The target is the replication protein A 14 kDa subunit of Pomacea canaliculata.

Target sequence: MNSNSSRHRINAALMPKYHGRQVCLLGKAKDVDPNGTYFTLTSSDGRDVRITLNEPLSEYVAGLTEVHGVVQGNSIICDNYVLFSEEASNKFDMVLYNQAVEMMEKAADYYIQGVEQE

Starting nanobody, numbered sequentially along the chain: QVQLVESGGGLVQPGGSLRLSCAASGFTFSLKIMAWFRQAPGKEREGVSWLLTSGDQTTYVDSVKDRFTISRHNANNTVYLQMNMLKPEDTAIYYCAAKNSLKGTFGAERFDYWGQGTQVTVSS

Co-folded model of the target and the binder:
């Protein structure tokens, strides 16, 4: 399975463009459902996104978290997630990450449109 | 070896408030999570709110967010649930629960200690 061809790194603002598609959303997790079926991820652009789980959580989820899943409306149906250590979280530059996400999206749109016209 | 005793339930009109208390006794230093669950007649027990005993993190089910507040007095190992703007659908038996690990699912079956429950009835 190609790890780059089916997962785009996005922020919350990009979710409408990716409805029904596999994405990677990185952010800060909070507000875990006491029943373990959802939590909130604050995206790199500062917007909150509902993360819905098919199986109840088996662990507490908070802090820097990477979510892989399918965009459904204003939420992501989570396939899996990666919790980052406190050390990794302390070194992480969320502002730079968000700038990179937005730049990569603009570059992809430009190249894709050019190639398809050829 | 941990005992939980709830108090503060009762009958209240819609829009009213109640404060539930859960006093923990015994070997309480091992507890990592203290929580409130509720069970309406004919329904499964659902998580309402919980907090980490290590300090600051709390969470709430969506249906009670901004109306209910969980808090703790460290000195006496008492957890409170302040319930404001009560609605008929909040009618249930409210249970205090605790567990001594952060591991496992968040479902009721994973909690080690339970109180006997206190009835909250919201009706005109």
């Amino acid at each position: 399975m190609n790890s780059n061809s089916s997962r785009h790194r996005i922020n919350a603002a990009l979710m409408p463009k990716y409805h029904g598609r596999q994405v990677c959303l990185l952010g800060k997790a909070k507000d875990v459902d006491p029943n373990g079926t959802y939590f909130t991820l604050t995206s790199s652009d500062g917007r909150d996104v509902r993360i819905t789980l098919n199986e109840p959580l088996s662990e507490y989820v908070a802090g820097l978290t990477e979510v892989h899943g399918v965009v459904q409306g204003n939420s992501i149906i989570c396939d899996n997630y990666v919790l980052f250590s406190e050390e990794a979280s302390n070194k992480f530059d969320m502002v730079l990450y968000n700038q990179a996400v937005e730049m990569m999206e603009k570059a992809a749109d430009y190249y894709i449109q050019g190639v398809e016209q050829e | 070896q941990v005992q939980l005793v709830e108090s503060g339930g009762g009958l209240v009109q819609p829009g009213g408030s109640l404060r539930l208390s859960c006093a923990a006794s015994g070997f309480t230093f091992s507890l990592k999570i203290m929580a409130w669950f509720r069970q309406a007649p004919g329904k499964e027990r659902e998580g309402v709110s919980w907090l980490l005993t290590s300090g600051d993190q709390t969470t709430y089910v969506d249906s009670v967010k901004d109306r209910f507040t969980i808090s703790r007095h460290n000195a006496n190992n008492t957890v409170y649930l302040q319930m404001n703007m009560l609605k008929p659908e909040d009618t249930a038996i409210y249970y205090c629960a605790a567990k001594n690990s952060l591991k496992g699912t968040f479902g009721a079956e994973r909690f080690d200690y339970w109180g006997q429950g206190t009835q909250v009835t919201v009706s005109s």

All structures and effects on binding are computed predictions, and none has been tested by experiment.

## Mutant 1

Problem. How does G55F+L102Y stack up against the starting design on predicted binding?

Solution. It is roughly level, so the starting design remains the incumbent. In CDR2, Gly55 has no lasting contact, whereas Phe55 lies against target Ala62, Gly63 and Glu86. In CDR3, Leu102 only grazes target Glu59 and Tyr60, while Tyr102 forms a backbone hydrogen bond with Tyr60. The binder shifts, gaining a hydrogen bond to target Glu86 but losing others to Asn35, Tyr38 and Tyr60, so gains and losses may cancel.

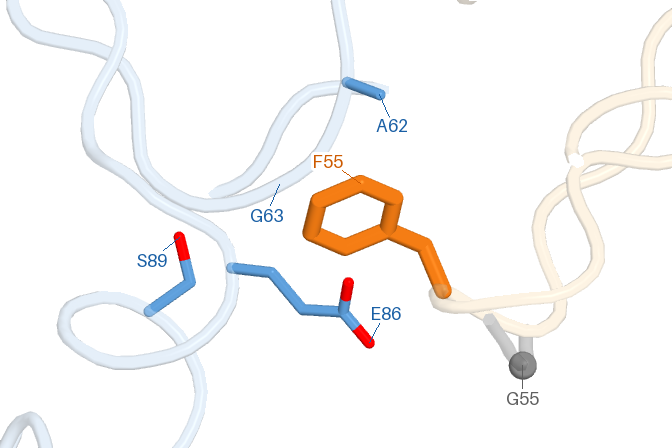
G55F near target Ala62, Gly63 and Glu86 (blue), with the old side chain gray, the new one orange and the old binder laid onto the new pose. In every panel, a dashed line is a polar contact in that particular model; only those that persist from model to model count as bonds in the text.

## Mutant 2

Problem. Can L102Y+G104L be regarded as beneficial for engaging the target?

Solution. No, it is predicted to be inconsequential, and the incumbent stays. Binder Gly104 makes a backbone hydrogen bond with target Ser58; Leu104 bonds to the backbone of Glu59 instead and leans on Tyr60. Binder Tyr102 finds no stable partner. Position 104 apparently has room for a side chain here, without evident benefit.

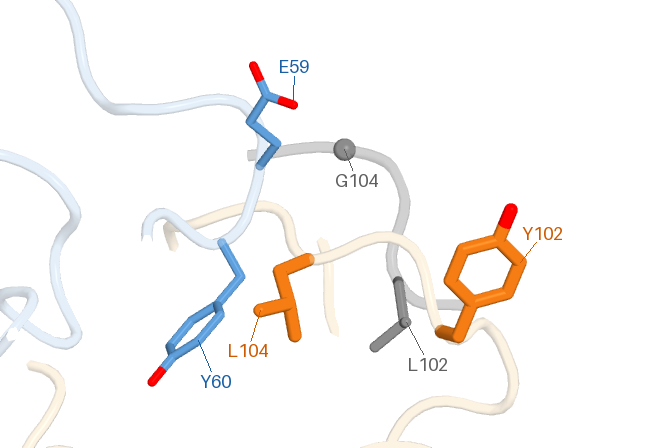
L102Y+G104L near target Glu59 and Tyr60, with the old binder laid onto the new pose.

## Mutant 3

Problem. Should we expect G104Q+F106V to boost binding?

Solution. No, expect a decline; the incumbent stays. Its CDR3 residue Phe106 nestles among target Val32, Pro34, Asn35, Gly36, Leu57 and Glu59. The mutant cannot be placed reliably, so its contacts are unknown. Valine is plausibly too small to span these two target loops, although the glutamine at binder position 104 may also contribute.

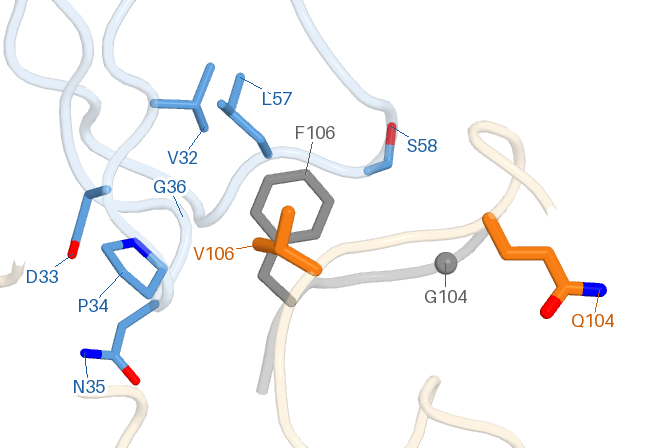
G104Q+F106V near target Val32, Pro34, Leu57 and Ser58.

## Mutant 4

Problem. In predicted binding, is L52F+T59L an improvement or a regression?

Solution. It is a regression, and neither CDR2 substitution is kept. In the incumbent, Leu52 rests on target Tyr60, while Thr59 touches target Val32 and Pro34 and hydrogen-bonds to the Val32 backbone. The mutant has no dependable pose. Leucine lacks threonine's hydroxyl and phenylalanine may crowd Tyr60, but these possible costs cannot be separated.

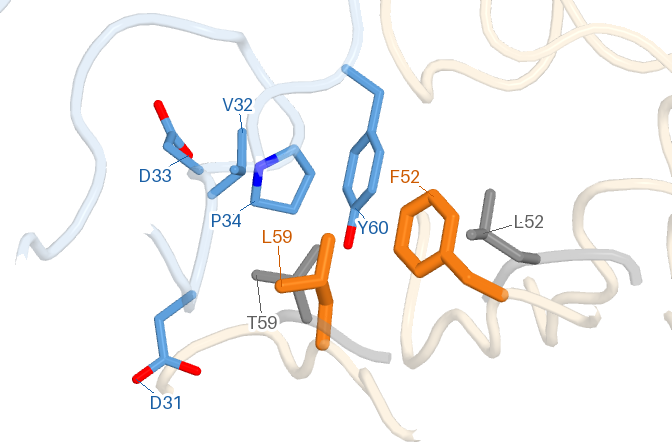
L52F+T59L near target Val32, Pro34 and Tyr60.

## Mutant 5

Problem. Does L52E+G55F+L102Y sacrifice binding strength?

Solution. No, predicted strength improves greatly, and this mutant becomes the incumbent. The binder shifts, and Phe55 covers target Ala62, Gly63, Glu86 and Ser89, where glycine offers no steady contact. Binder Tyr102 replaces a glancing touch with packing and a backbone hydrogen bond to target Tyr60. Binder Ile33 also reaches Tyr60, and Ser54 hydrogen-bonds to target Glu86.

Only L52E separates this design from mutant 1, so glutamate makes the difference in this background. Yet Glu52 touches target Tyr60 and Ala62 just as Leu52 does there. Its carbon stem may preserve packing while its charged tip favors water, but the contacts alone do not explain the gain.

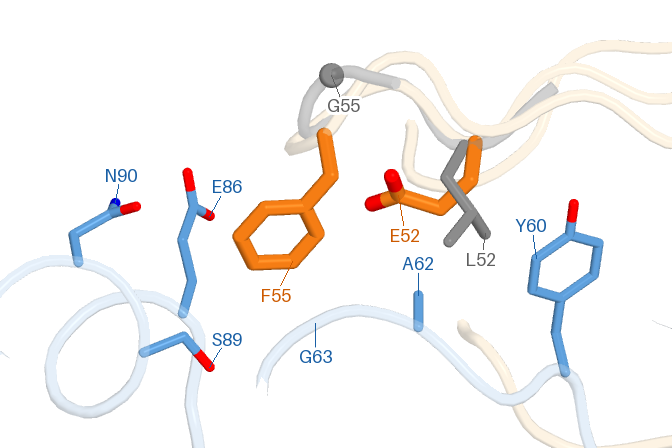
L52E+G55F near target Tyr60, Ala62, Glu86 and Ser89, with the old binder laid onto the new pose.

## Mutant 6

Problem. Does F55L+G104D+F106Y reduce how well the binder holds the target?

Solution. Yes, the predicted hold is much reduced, and the incumbent stays. No convincing complex emerges, so the causes are inferred. Leu55 lacks the flat ring that covers target Ala62 and Gly63, and Asp104 brings negative charge near target Glu59. Tyr106 adds a hydroxyl where Phe106 fits against target Val32, Pro34 and Tyr60.

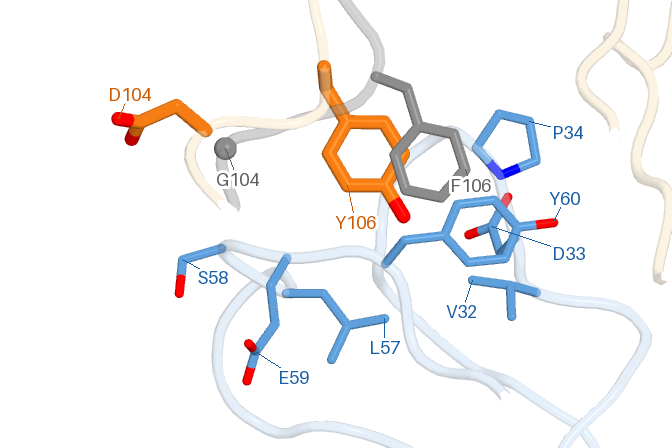
G104D+F106Y near target Val32, Pro34, Ser58 and Tyr60, with the mutant laid onto the earlier design's pose.

## Mutant 7

Problem. How does F55I+G104Y stack up against the incumbent on predicted binding?

Solution. It falls far behind and is dropped. Its placement is uncertain, but branched isoleucine may fit poorly where binder Phe55 bridges target Gly63 and the helix carrying Glu86 and Ser89. A bulky Tyr104 could also disturb the binder's backbone bond to target Ser58.

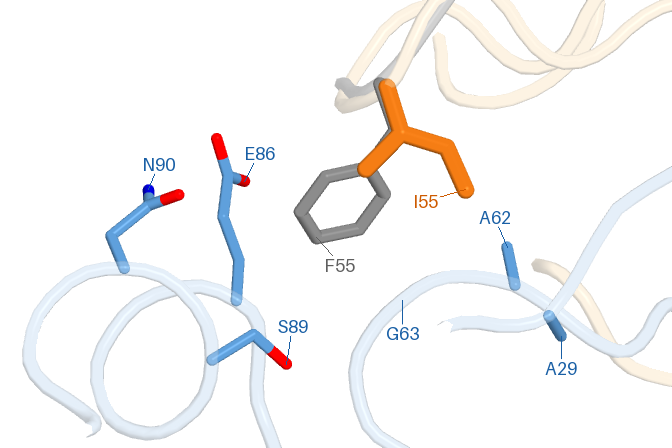
F55I near target Ala62, Gly63, Glu86 and Ser89, with the mutant laid onto the earlier design's pose.

## Mutant 8

Problem. Can E52L+F55L be considered beneficial for engaging the target?

Solution. No, it is predicted to be strongly detrimental, and the incumbent stays. The mutant has no well-defined pose. Restoring Leu52 beside target Tyr60 and Ala62 undoes the difference between mutants 1 and 5, which could suffice to explain the loss. Any further cost of removing the binder's Phe55 ring is unresolved.

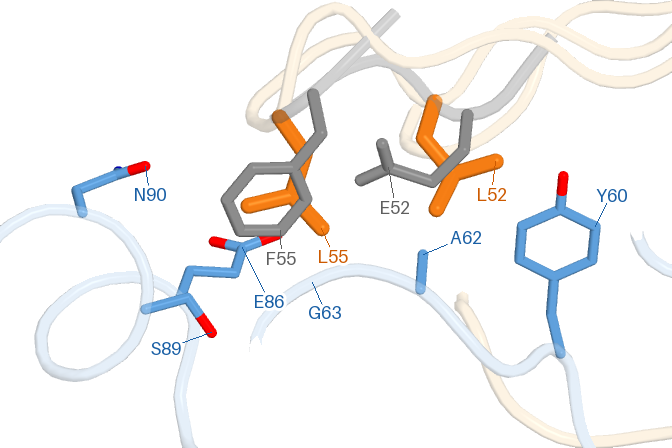
E52L+F55L near target Tyr60, Ala62, Gly63 and Glu86.

## Mutant 9

Problem. Should we expect F55I+T59V to boost binding?

Solution. No, expect a steep decline; neither substitution is kept. Binder Thr59 hydrogen-bonds to target Tyr60 and the Val32 backbone, and valine keeps its shape but lacks its hydroxyl. Ile55 removes the aromatic face lying on target Ala62 and Gly63. Either could matter, and there is no reliable pose to consult.

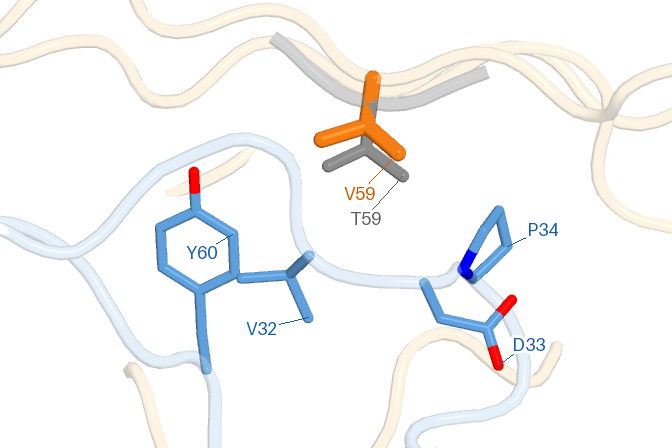
T59V near target Val32, Pro34 and Tyr60.

## Mutant 10

Problem. In predicted binding, is T53L+R110P an improvement or a regression?

Solution. It is an improvement, and both substitutions pass into the incumbent. Neither position 53 in CDR2 nor 110 in CDR3 keeps contact with the target, before or after, so contacts do not explain the result. Proline restricts the backbone and leucine adds nonpolar bulk, so either might help settle the binder's loops.

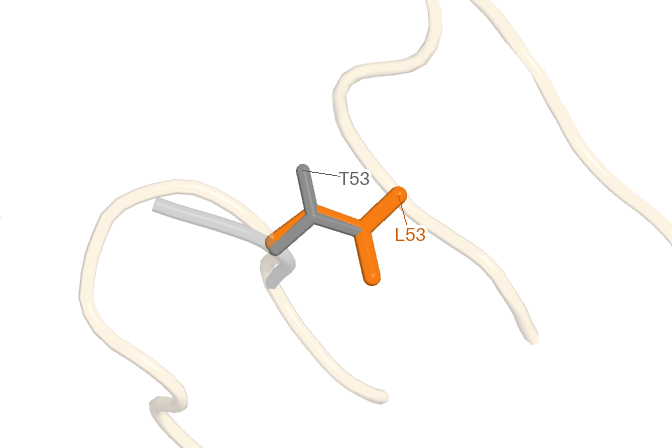
T53L, with no target residue close enough to be drawn.

## Mutant 11

Problem. Does G104K+F106R sacrifice binding strength?

Solution. Yes, much predicted strength is lost, and the incumbent stays. Its Gly104 bonds to the backbone of target Ser58, and its Phe106 meets target Val32, Pro34 and Tyr60. The mutant cannot be positioned with confidence. Charged arginine probably suits that largely nonpolar patch poorly, and lysine may restrict a backbone that glycine leaves flexible.

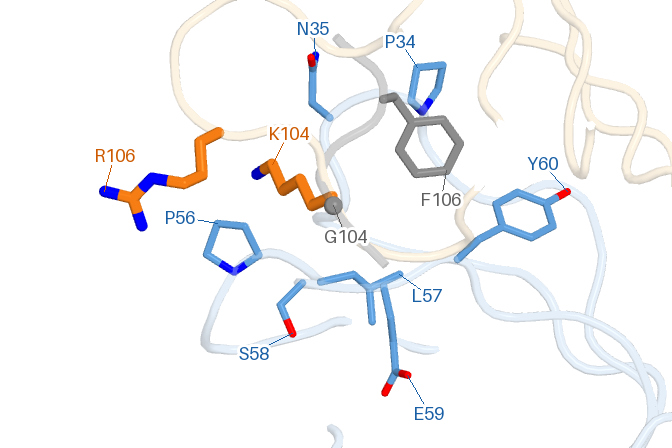
G104K+F106R near target Pro34, Ser58, Glu59 and Tyr60.

## Mutant 12

Problem. Does T59V+Y102L+T105I loosen the binder's hold on the target?

Solution. Yes, the modelled hold is far weaker, and the incumbent stays. Binder Val59 touches target Val32, Pro34 and Tyr60 but loses threonine's hydrogen bonds. Leu102 keeps its packing and backbone bond with target Tyr60 but no longer reaches Ala62. Binder Gln57 gains contact with target Lys30 while losing hydrogen bonds to the backbones of Ala29, Val61 and Gly63. The lost polar contacts plausibly outweigh new packing, including that of Ile105 on target Tyr60, though no single substitution can be blamed.

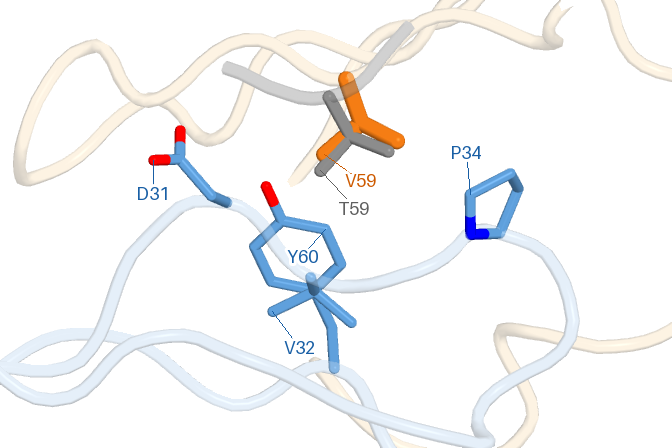
T59V near target Asp31, Val32, Pro34 and Tyr60.

## Mutant 13

Problem. How does I33M+T105V compare with the incumbent on predicted binding?

Solution. It comes out ahead and becomes the incumbent. In CDR1, Met33 retains isoleucine's contact with target Tyr60. In CDR3, Thr105 only brushes target Ser58, whereas Val105 sits against Tyr60. Binder Gln57 and Thr59 now press on that tyrosine too. A snugger enclosure of its ring may explain the gain, though neither substitution is tested alone.

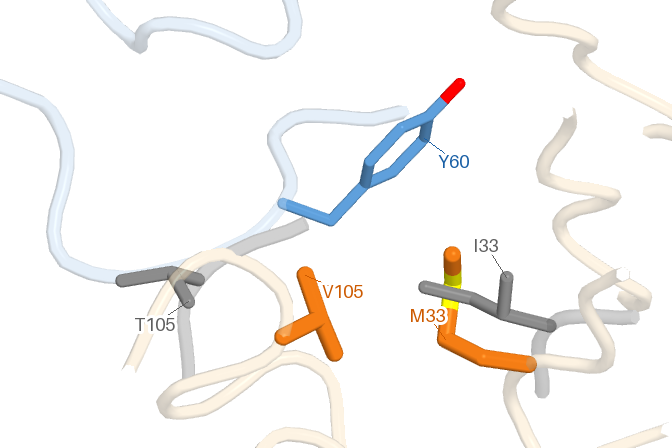
I33M+T105V beside target Tyr60.

## Mutant 14

Problem. Can F55Y+F106E be regarded as beneficial for engaging the target?

Solution. No, it is predicted to be highly detrimental and is discarded. No trustworthy pose results. Glu106 would put a charge where phenylalanine meets target Val32, Pro34 and Tyr60, probably a poor match. Tyr55 keeps its ring, but its hydroxyl might be hard to accommodate near target Glu86 and Ser89.

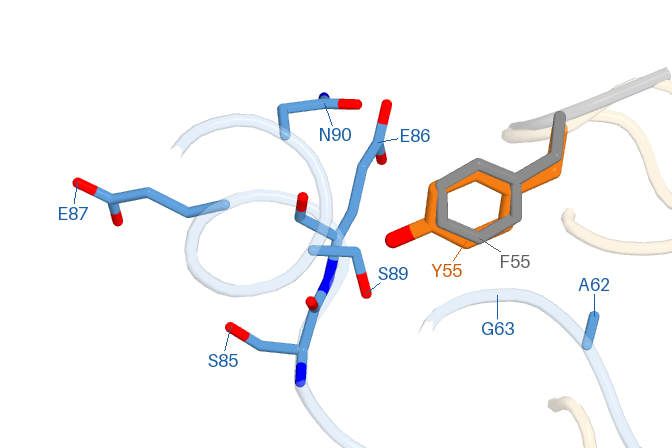
F55Y near target Ala62, Gly63, Glu86 and Ser89, with the mutant laid onto the earlier design's pose.

## Mutant 15

Problem. Should we expect Q57I+Y102D to boost binding?

Solution. No, expect a large decline; the incumbent stays. Its CDR2 residue Gln57 lies along target Lys30, Tyr60 and Ala62 and hydrogen-bonds to the backbone of target Val61, which an isoleucine side chain cannot do. Asp102 swaps the ring touching target Tyr60 and Ala62 for a short, charged group. Both explanations are tentative, since the mutant's pose is unresolved.

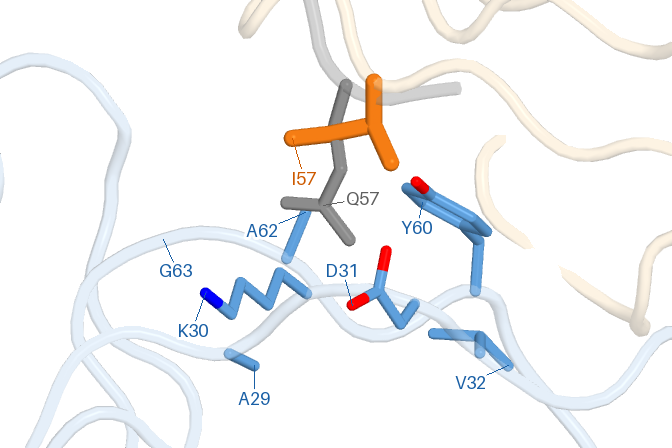
Q57I near target Lys30, Tyr60 and Ala62.

## What the target wants

The best design is mutant 13, which carries I33M+L52E+T53L+G55F+L102Y+T105V+R110P. Its interface is modelled with confidence, and it is predicted to bind far better than the start.

Final sequence: QVQLVESGGGLVQPGGSLRLSCAASGFTFSLKMMAWFRQAPGKEREGVSWLELSFDQTTYVDSVKDRFTISRHNANNTVYLQMNMLKPEDTAIYYCAAKNSYKGVFGAEPFDYWGQGTQVTVSS

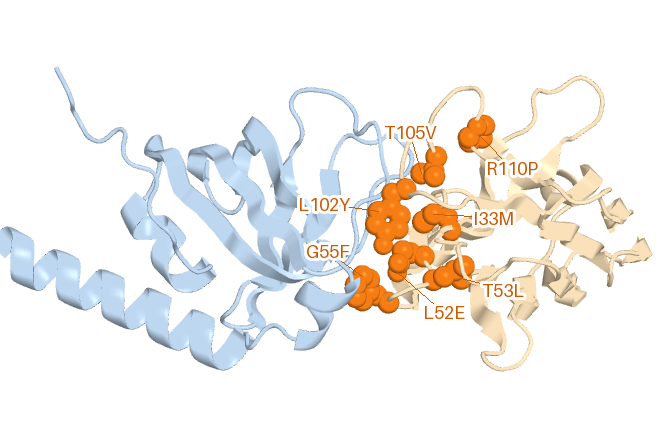
The whole final complex, with the target pale blue, the binder pale orange and the side chains that differ from the start as orange spheres.

The predictions favor a binder that surrounds target Tyr60, here with Met33, Glu52, Gln57, Thr59, Tyr102, Val105 and Phe106. Glutamate at 52 has the clearest individual support, in the company of Phe55 and Tyr102. Phenylalanines cover the neighboring patches: Phe106 on target Val32 and Pro34, and Phe55 on target Ala62, Gly63, Glu86 and Ser89.

They also favor hydrogen bonds alongside this packing. Polar side chains at binder positions 54, 57 and 59 accompany bonds to target Glu86 and the backbones of Val61 and Val32, respectively, while the binder backbone at 102 and 104 pairs with target Tyr60 and Ser58. Leu53 and Pro110 appear to help as a pair without steady contact.

The predictions disfavor replacing either phenylalanine, putting aliphatic side chains at 57 or 59, and adding charge at 102, 104 or 106. Each of these cautions rests on combined substitutions, so the cost at any one position remains an inference.